Reshaping an antibody interface against a Pasteurella immunity protein

The target is a self-protective colicin-like immunity protein from Pasteurella, or possibly one domain of it. Its site spans several helices and adjoining loops, mixing acidic side chains with aromatic and aliphatic patches.

Target sequence: MVTPLIQFAIDFDKGKVSAFDFSDQYLDMWNSGDKTIGKHDKETGLVAAKIRSACDDYYPGDNYMIDENQFREEVRQYLSEINH

Starting antibody Fv: VH: QVQLLESGGKLVKPGGSLRLSCAASGFPFGRYYMIWIRQAPGKGLEWISYINRRGSKTIYADSLMGRFTISRDNAKNSLYLQMNSLRTEDTAVYYCARRALRYDKSLDRFRTDSHWGQGTLVTVSS VL: DIVMTQSPLSLPVTPGEPASISCRSSQSLLASFGGTLLEWYLQKPGQSPQLLIYLASNRASGVPDRFSGSGSGTDFTLKISRVEAEDAGVYYCMQGFQLPYTFGGGTKVEIK

Backbone model:
Amino acid sequence: MVTPLIQFAIDFDKGKVSAFDFSDQYLDMWNSGDKTIGKHDKETGLVAAKIRSACDDYYPGDNYMIDENQFREEVRQYLSEINH
Amino acid sequence: QVQLLESGGKLVKPGGSLRLSCAASGFPFGRYYMIWIRQAPGKGLEWISYINRRGSKTIYADSLMGRFTISRDNAKNSLYLQMNSLRTEDTAVYYCARRALRYDKSLDRFRTDSHWGQGTLVTVSS
Amino acid sequence: DIVMTQSPLSLPVTPGEPASISCRSSQSLLASFGGTLLEWYLQKPGQSPQLLIYLASNRASGVPDRFSGSGSGTDFTLKISRVEAEDAGVYYCMQGFQLPYTFGGGTKVEIK
Repeated sequence: MVTPLIQFAIDFDKGKVSAFDFSDQYLDMWNSGDKTIGKHDKETGLVAAKIRSACDDYYPGDNYMIDENQFREEVRQYLSEINH
Repeated sequence: QVQLLESGGKLVKPGGSLRLSCAASGFPFGRYYMIWIRQAPGKGLEWISYINRRGSKTIYADSLMGRFTISRDNAKNSLYLQMNSLRTEDTAVYYCARRALRYDKSLDRFRTDSHWGQGTLVTVSS
Repeated sequence: DIVMTQSPLSLPVTPGEPASISCRSSQSLLASFGGTLLEWYLQKPGQSPQLLIYLASNRASGVPDRFSGSGSGTDFTLKISRVEAEDAGVYYCMQGFQLPYTFGGGTKVEIK
């Protein structure tokens, strides 16, 4: 099942959202959202949490853990772990 | 080293106002959401406020939303709590804190990270 | 809001003996990714709280092996296998599952 967090990540992968806006808004959705959404699909839940961690590693404008190209590739790789 | 240092706590009268500051160093402050937690003397811990990385989203404990305002200045690595209409029950040590959930790819596991400041005492008394 | 209920309120212990602290949440803290978003903190006298256990059962960096966390869903336990003098303080459980984050009422561990 495609959850709101996963749909947002799909939109990002399709280029509909900037990397900065995506990373920030995804963290907001995670931190304030209902963490039981998709509870019957643990694989989707794991992917959502891994994407949340990638958002922490990305911040434009500084020496950082990952750059935008690596960030986009990580999100794409995590999304490929589930059927969507 | 991650460091968080609160300041601005003092004695104020009921109905007064006070602004607390939290100075951050040793980490990229603008990458983290921040929270305030308070502890009345001899009592437990109470989360009171949250602010996202940009400062565009804030959340408050129910009874405090109208009286307190959390804000941040990422250029100054600083977090703030504006407290208005203070009441005696607001007497507490106020802590700022940073939390994060991280996925460690090499261990295939999640970690939670949590760092607190030293606290600053606010006393509301006639 | 998730209510966190902690017991006992006060726990006098003799050094070298075990201690056990219970925490119960009013709803499950199990997130869809499979993690249980419960933390344990220790506040030593005159200090700020420090993280001991995260995700219900994982020790934070630098936390001695004598501390262990267990439980899932709604019932959680912090155990100290052999209490040492420096373990004195107030222990809190906290749920990080949803806002508002909430804490248990605390357990004061006193060395006899």

Numbering is sequential along each chain. Antibody residues are marked heavy or light, and all others belong to the target. Every structure and outcome here is computed, and none has been confirmed by experiment.

Round 1 makes the substitution heavy R53K in CDR-H2, and predicted binding is about the same. The arginine forms a salt bridge with target D24. Lysine gives this up, keeps a hydrogen bond to S23 and bonds to the backbone of C55 and Y58, apparently an even exchange. The starting design remains the current lead.

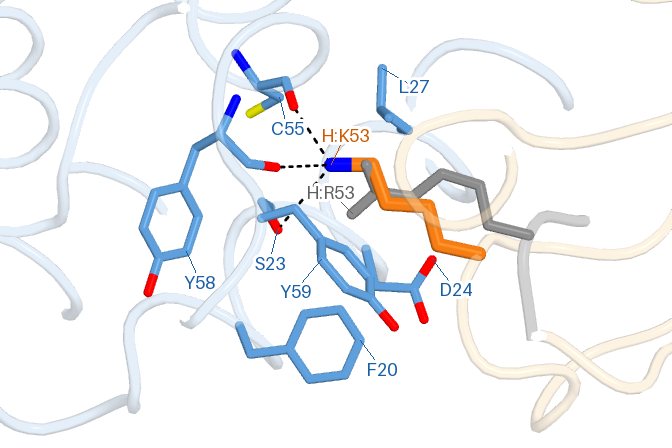
Heavy R53K among target S23, D24, C55 and Y58, with the old side chain gray, the new one orange and target residues blue. The close-ups each come from a single predicted structure, whose polar contacts are dashed; the text goes by what most predictions agree on, which may be fewer bonds.

Round 2 tries light L99N in CDR-L3, which comes out level in the prediction. Leucine only grazes target N31, whereas asparagine hydrogen-bonds to its backbone. Meanwhile heavy L101 loses its packing against target W30 and R52, which may cancel the gain. The leucine stays.

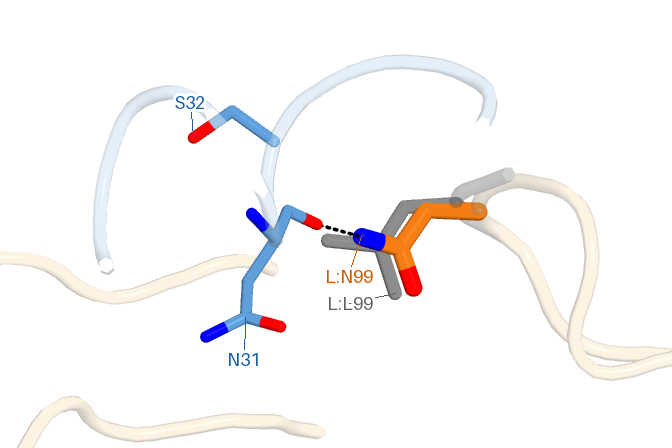
Light L99N beside target N31 and S32.

In round 3, heavy I59F in CDR-H2 makes little predicted difference and is set aside. The larger ring rests against target S32, which isoleucine scarcely reaches, but heavy K57 loses its hydrogen bond to that same serine.

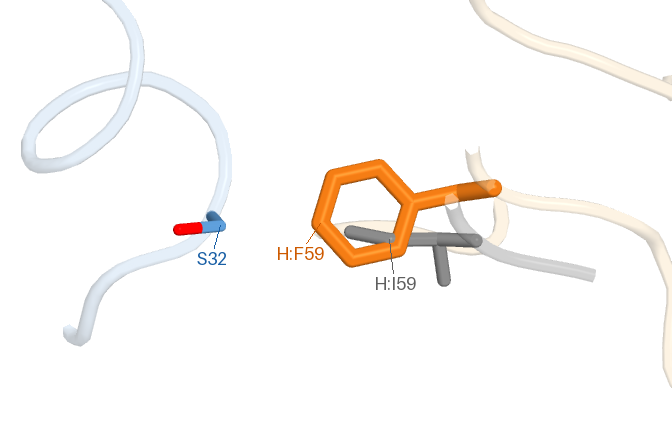
Heavy I59F next to target S32.

Round 4 introduces heavy Y33L in CDR-H1, which is predicted to be harmless but offers no gain. Tyrosine lies against target N31, while leucine only brushes N31 and R52. The ring's contact therefore seems dispensable, though the current lead retains it.

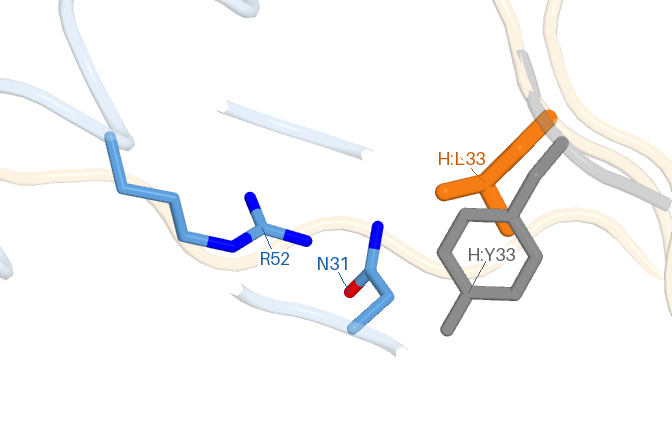
Heavy Y33L near target N31 and R52.

With heavy Y50D in CDR-H2, round 5 leaves predicted binding essentially unchanged. Tyrosine touches and hydrogen-bonds to target N31, and the shorter aspartate makes no lasting contact. Heavy Y33 picks up contacts with target L27 and D28, perhaps compensating. The substitution is not kept.

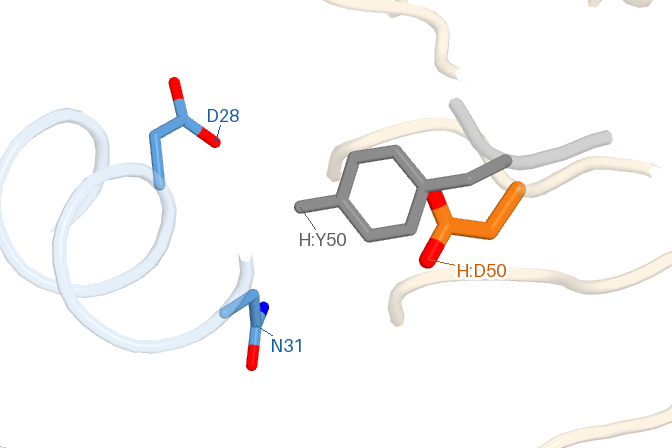
Heavy Y50D with target D28 and N31.

Round 6 pairs heavy D108N with heavy F110P in CDR-H3, and the design is predicted to bind worse. Heavy 108 loses a marginal contact with target K50. At heavy 110, a ring lying over target A49 and K50 gives way to a proline against L46. Lost packing or an altered loop shape could be responsible, but the two effects cannot be separated. Both substitutions are dropped.

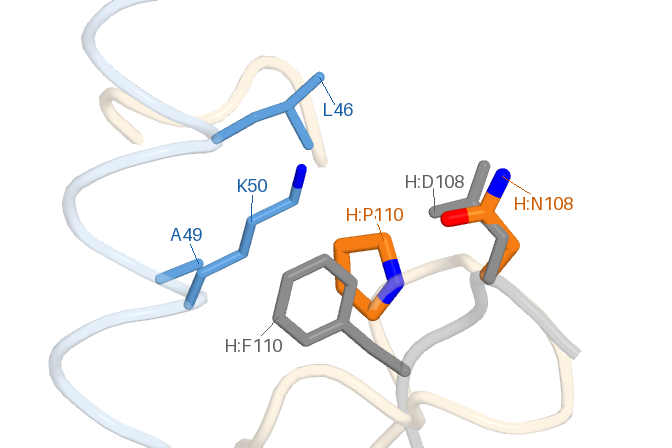
Heavy F110P and D108N near target L46, A49 and K50.

Round 7 tests heavy A100Y in CDR-H3, and the prediction is roughly a tie. Both side chains merely skim target D56, so the added bulk finds no new packing. Alanine is retained.

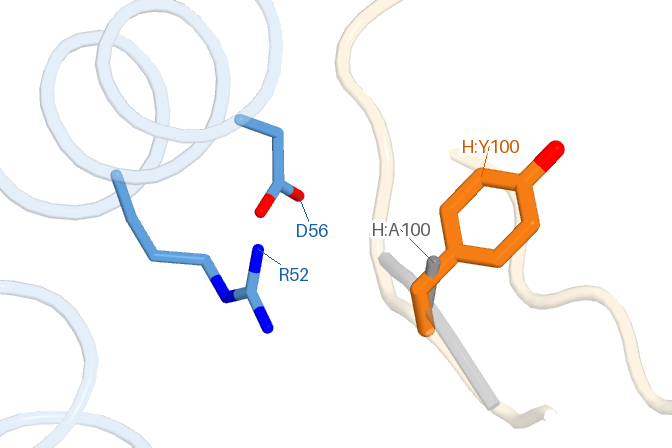
Heavy A100Y beside target R52 and D56.

In round 8, heavy R31V in CDR-H1 comes out ahead in the prediction. Arginine lies against Y59 and Y64 in a target loop and forms a salt bridge with D62. Valine keeps only the Y59 contact, so the contacts alone do not explain the gain. A compact hydrophobic group may suit these tyrosines better than a flexible, charged one that is costly to remove from water. This design becomes the current lead.

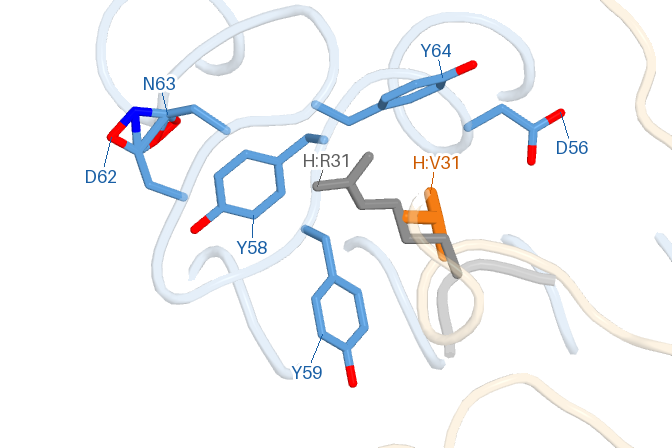
Heavy R31V by target Y59, D62 and Y64.

Round 9 combines heavy R54L in CDR-H2 with light S32A in CDR-L1, and predicted binding is weaker. Leucine still touches target F20 and D24 but cannot form the salt bridges to D21 and D24, and heavy R53 loses its own bridge too. Alanine keeps a backbone hydrogen bond with target K35 and touches K39, but lacks the hydroxyl that bonds to the backbone of K35 and I37. Either polar loss could matter, and neither substitution is adopted.

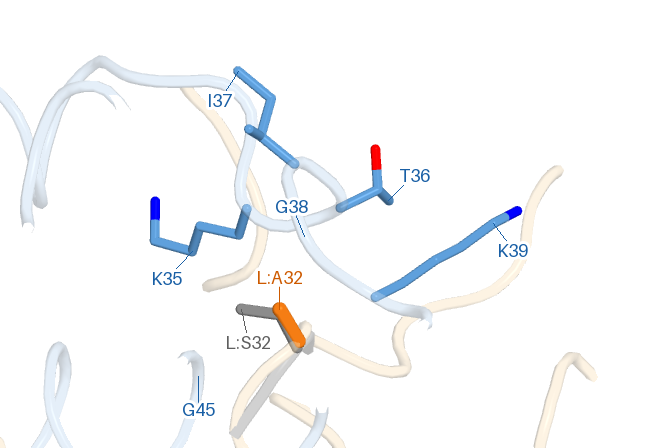
Light S32A alongside target K35, I37 and K39.

Round 10 makes heavy V31W, which is predicted to be harmful. Tryptophan spreads beyond target Y59 to D62, Y64 and M65, while heavy P28 loses contact with Y64. Since both arginine and tryptophan trail valine, the position seems to prefer a small side chain, even one that touches less. Valine stays.

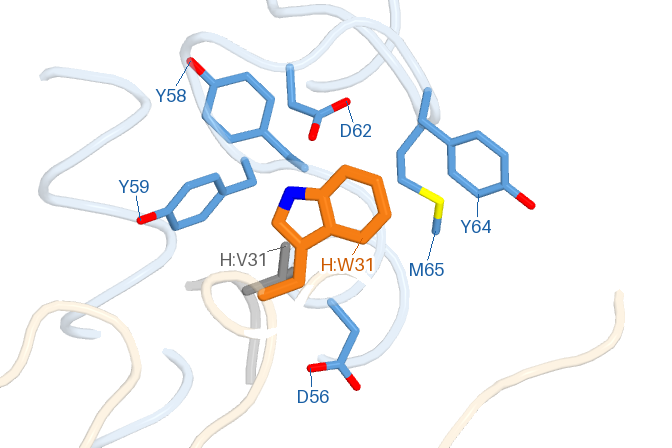
Heavy V31W among target Y59, D62, Y64 and M65.

In round 11, heavy P28D in CDR-H1 comes out behind in the prediction and is discarded. Both residues lie against target Y64, and some contacts are gained elsewhere, so lost contact is no explanation. A carboxylate may be unwelcome on an aromatic loop that also carries the acidic D62.

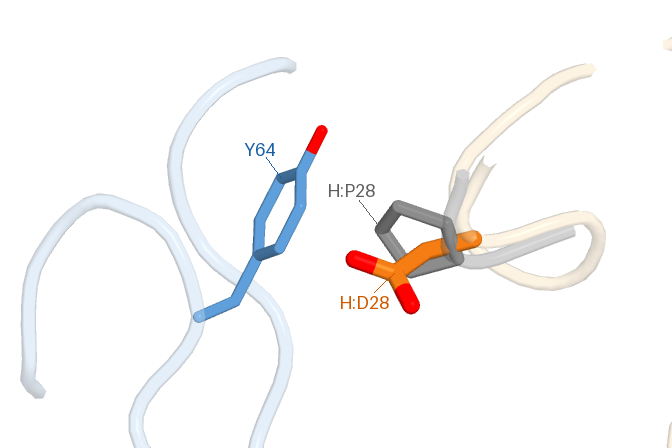
Heavy P28D next to target Y64.

Round 12 brings together heavy P28F and heavy R53K, and the design is predicted to bind better. Phenylalanine reaches both target Y59 and Y64, where proline meets only Y64. Lysine trades the D24 salt bridge and L27 contact for packing against target F20 and D24. It keeps the hydrogen bonds to S23 and the backbone of C55 and Y58, all of which arginine also makes in the current lead. The neutral result of round 1 points toward the new ring as the source of the gain, but the background differs and heavy P28F is not tested alone. Both enter the current lead.

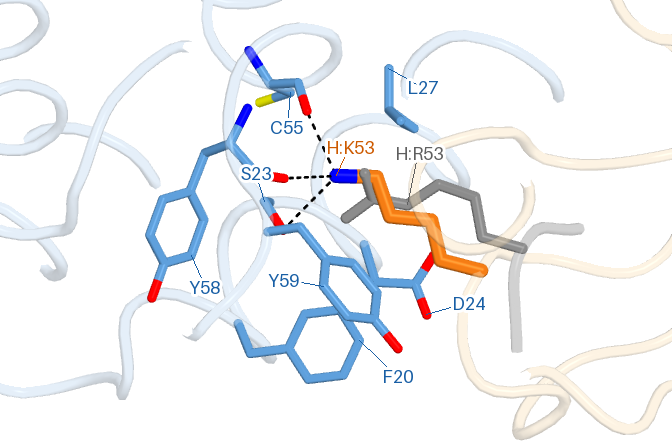
Heavy R53K among target F20, S23, D24, C55 and Y58.

Round 13 tries heavy K53S, and predicted binding is far weaker. Serine hydrogen-bonds to target D24 but loses the lysine's bonds to S23, C55 and Y58, along with its packing against F20. It is probably too short to reach these partners, and it is not kept.

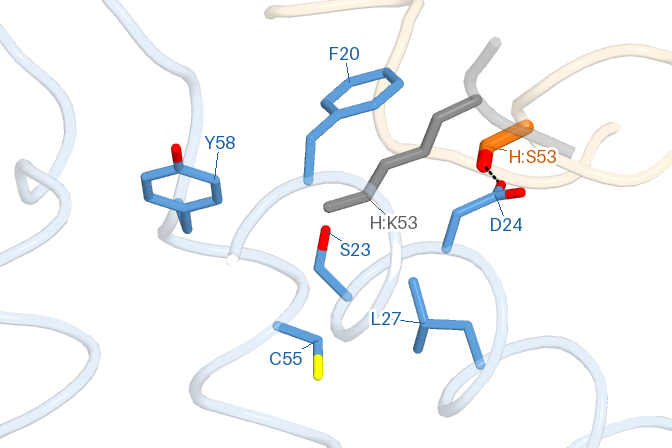
Heavy K53S with target F20, S23, D24, C55 and Y58.

In round 14, heavy K53L falls far behind in the prediction. Leucine settles against target D24 and L27, but its side chain cannot donate hydrogen bonds. Taken with the serine and arginine results, this suggests that the position needs both length and a positively charged tip able to bond to backbone carbonyls. Lysine remains.

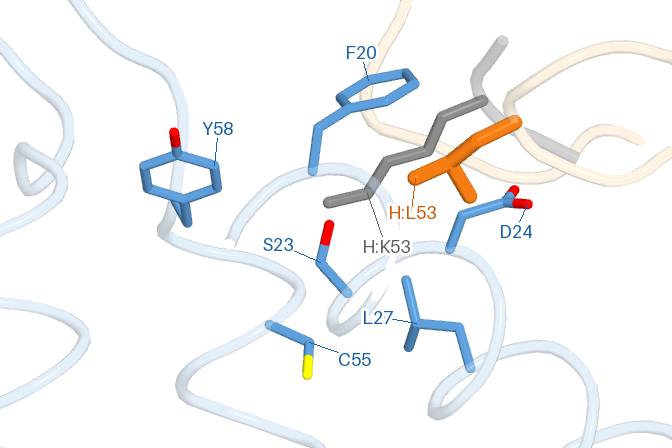
Heavy K53L with target S23, D24, L27, C55 and Y58.

Round 15 makes light L99A, which is predicted to bind worse. In the current lead this leucine rests against target N31, and their backbones share a hydrogen bond. Alanine preserves the bond but loses the packing. Because asparagine is tolerated in round 2, enough side chain to engage N31 may matter more than hydrophobicity. The leucine is retained.

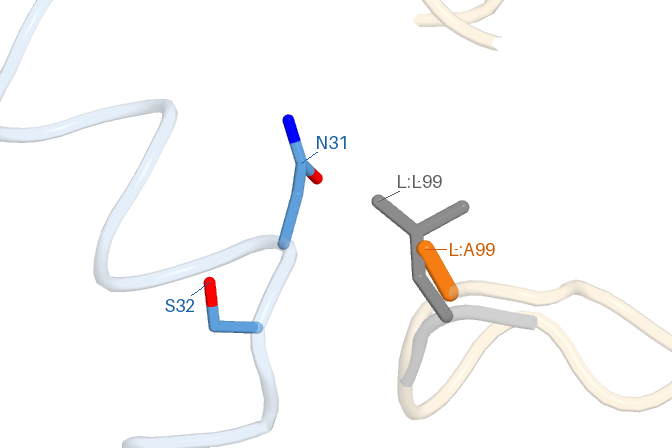
Light L99A beside target N31 and S32.

Round 16 introduces light Y101D in CDR-L3, and it is predicted to be helpful. Tyrosine hydrogen-bonds to target N31, whereas aspartate has no stable target contact, and light A31 also loses its contact with target K35. These changes do not account for the improvement. The substitution joins the current lead.

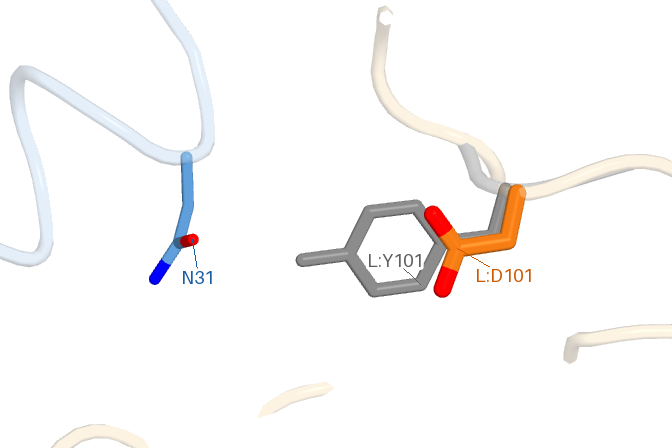
Light Y101D near target N31.

The best design overall thus carries heavy P28F, R31V and R53K together with light Y101D. It is predicted to bind far better than the starting antibody, and its interface is modelled with confidence.

Final sequence: VH: QVQLLESGGKLVKPGGSLRLSCAASGFFFGVYYMIWIRQAPGKGLEWISYINKRGSKTIYADSLMGRFTISRDNAKNSLYLQMNSLRTEDTAVYYCARRALRYDKSLDRFRTDSHWGQGTLVTVSS VL: DIVMTQSPLSLPVTPGEPASISCRSSQSLLASFGGTLLEWYLQKPGQSPQLLIYLASNRASGVPDRFSGSGSGTDFTLKISRVEAEDAGVYYCMQGFQLPDTFGGGTKVEIK

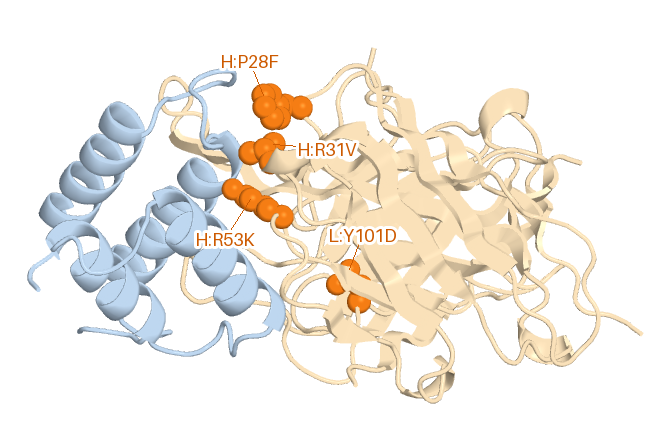
The whole final complex, with the target pale blue, the antibody pale orange and the substituted side chains as orange spheres.

Against this target, the predictions most strongly favor a long, positively charged residue at heavy 53, reaching target S23 and the backbone of C55 and Y58. At the loop bearing Y59 and Y64, they favor hydrophobic side chains of matched size: a compact valine at heavy 31 and, at least alongside heavy K53, an aromatic ring at heavy 28. Near target N31, they prefer leucine to alanine at light 99 and aspartate to tyrosine at light 101, while heavy 33, 50 and 59 tolerate the substitutions tried.

The modelled interface also uses salt bridges from heavy R54, R102 and K105 to target D21, D57 and E74, aromatic packing by heavy F110 and light F33 around target A49, and a backbone bond from light S32 to target K35, although none of these is tested singly. The predictions argue against a short or nonpolar residue at heavy 53, bulk at heavy 31 and an acid at heavy 28. They also disfavor heavy R54L combined with light S32A, and heavy D108N combined with heavy F110P.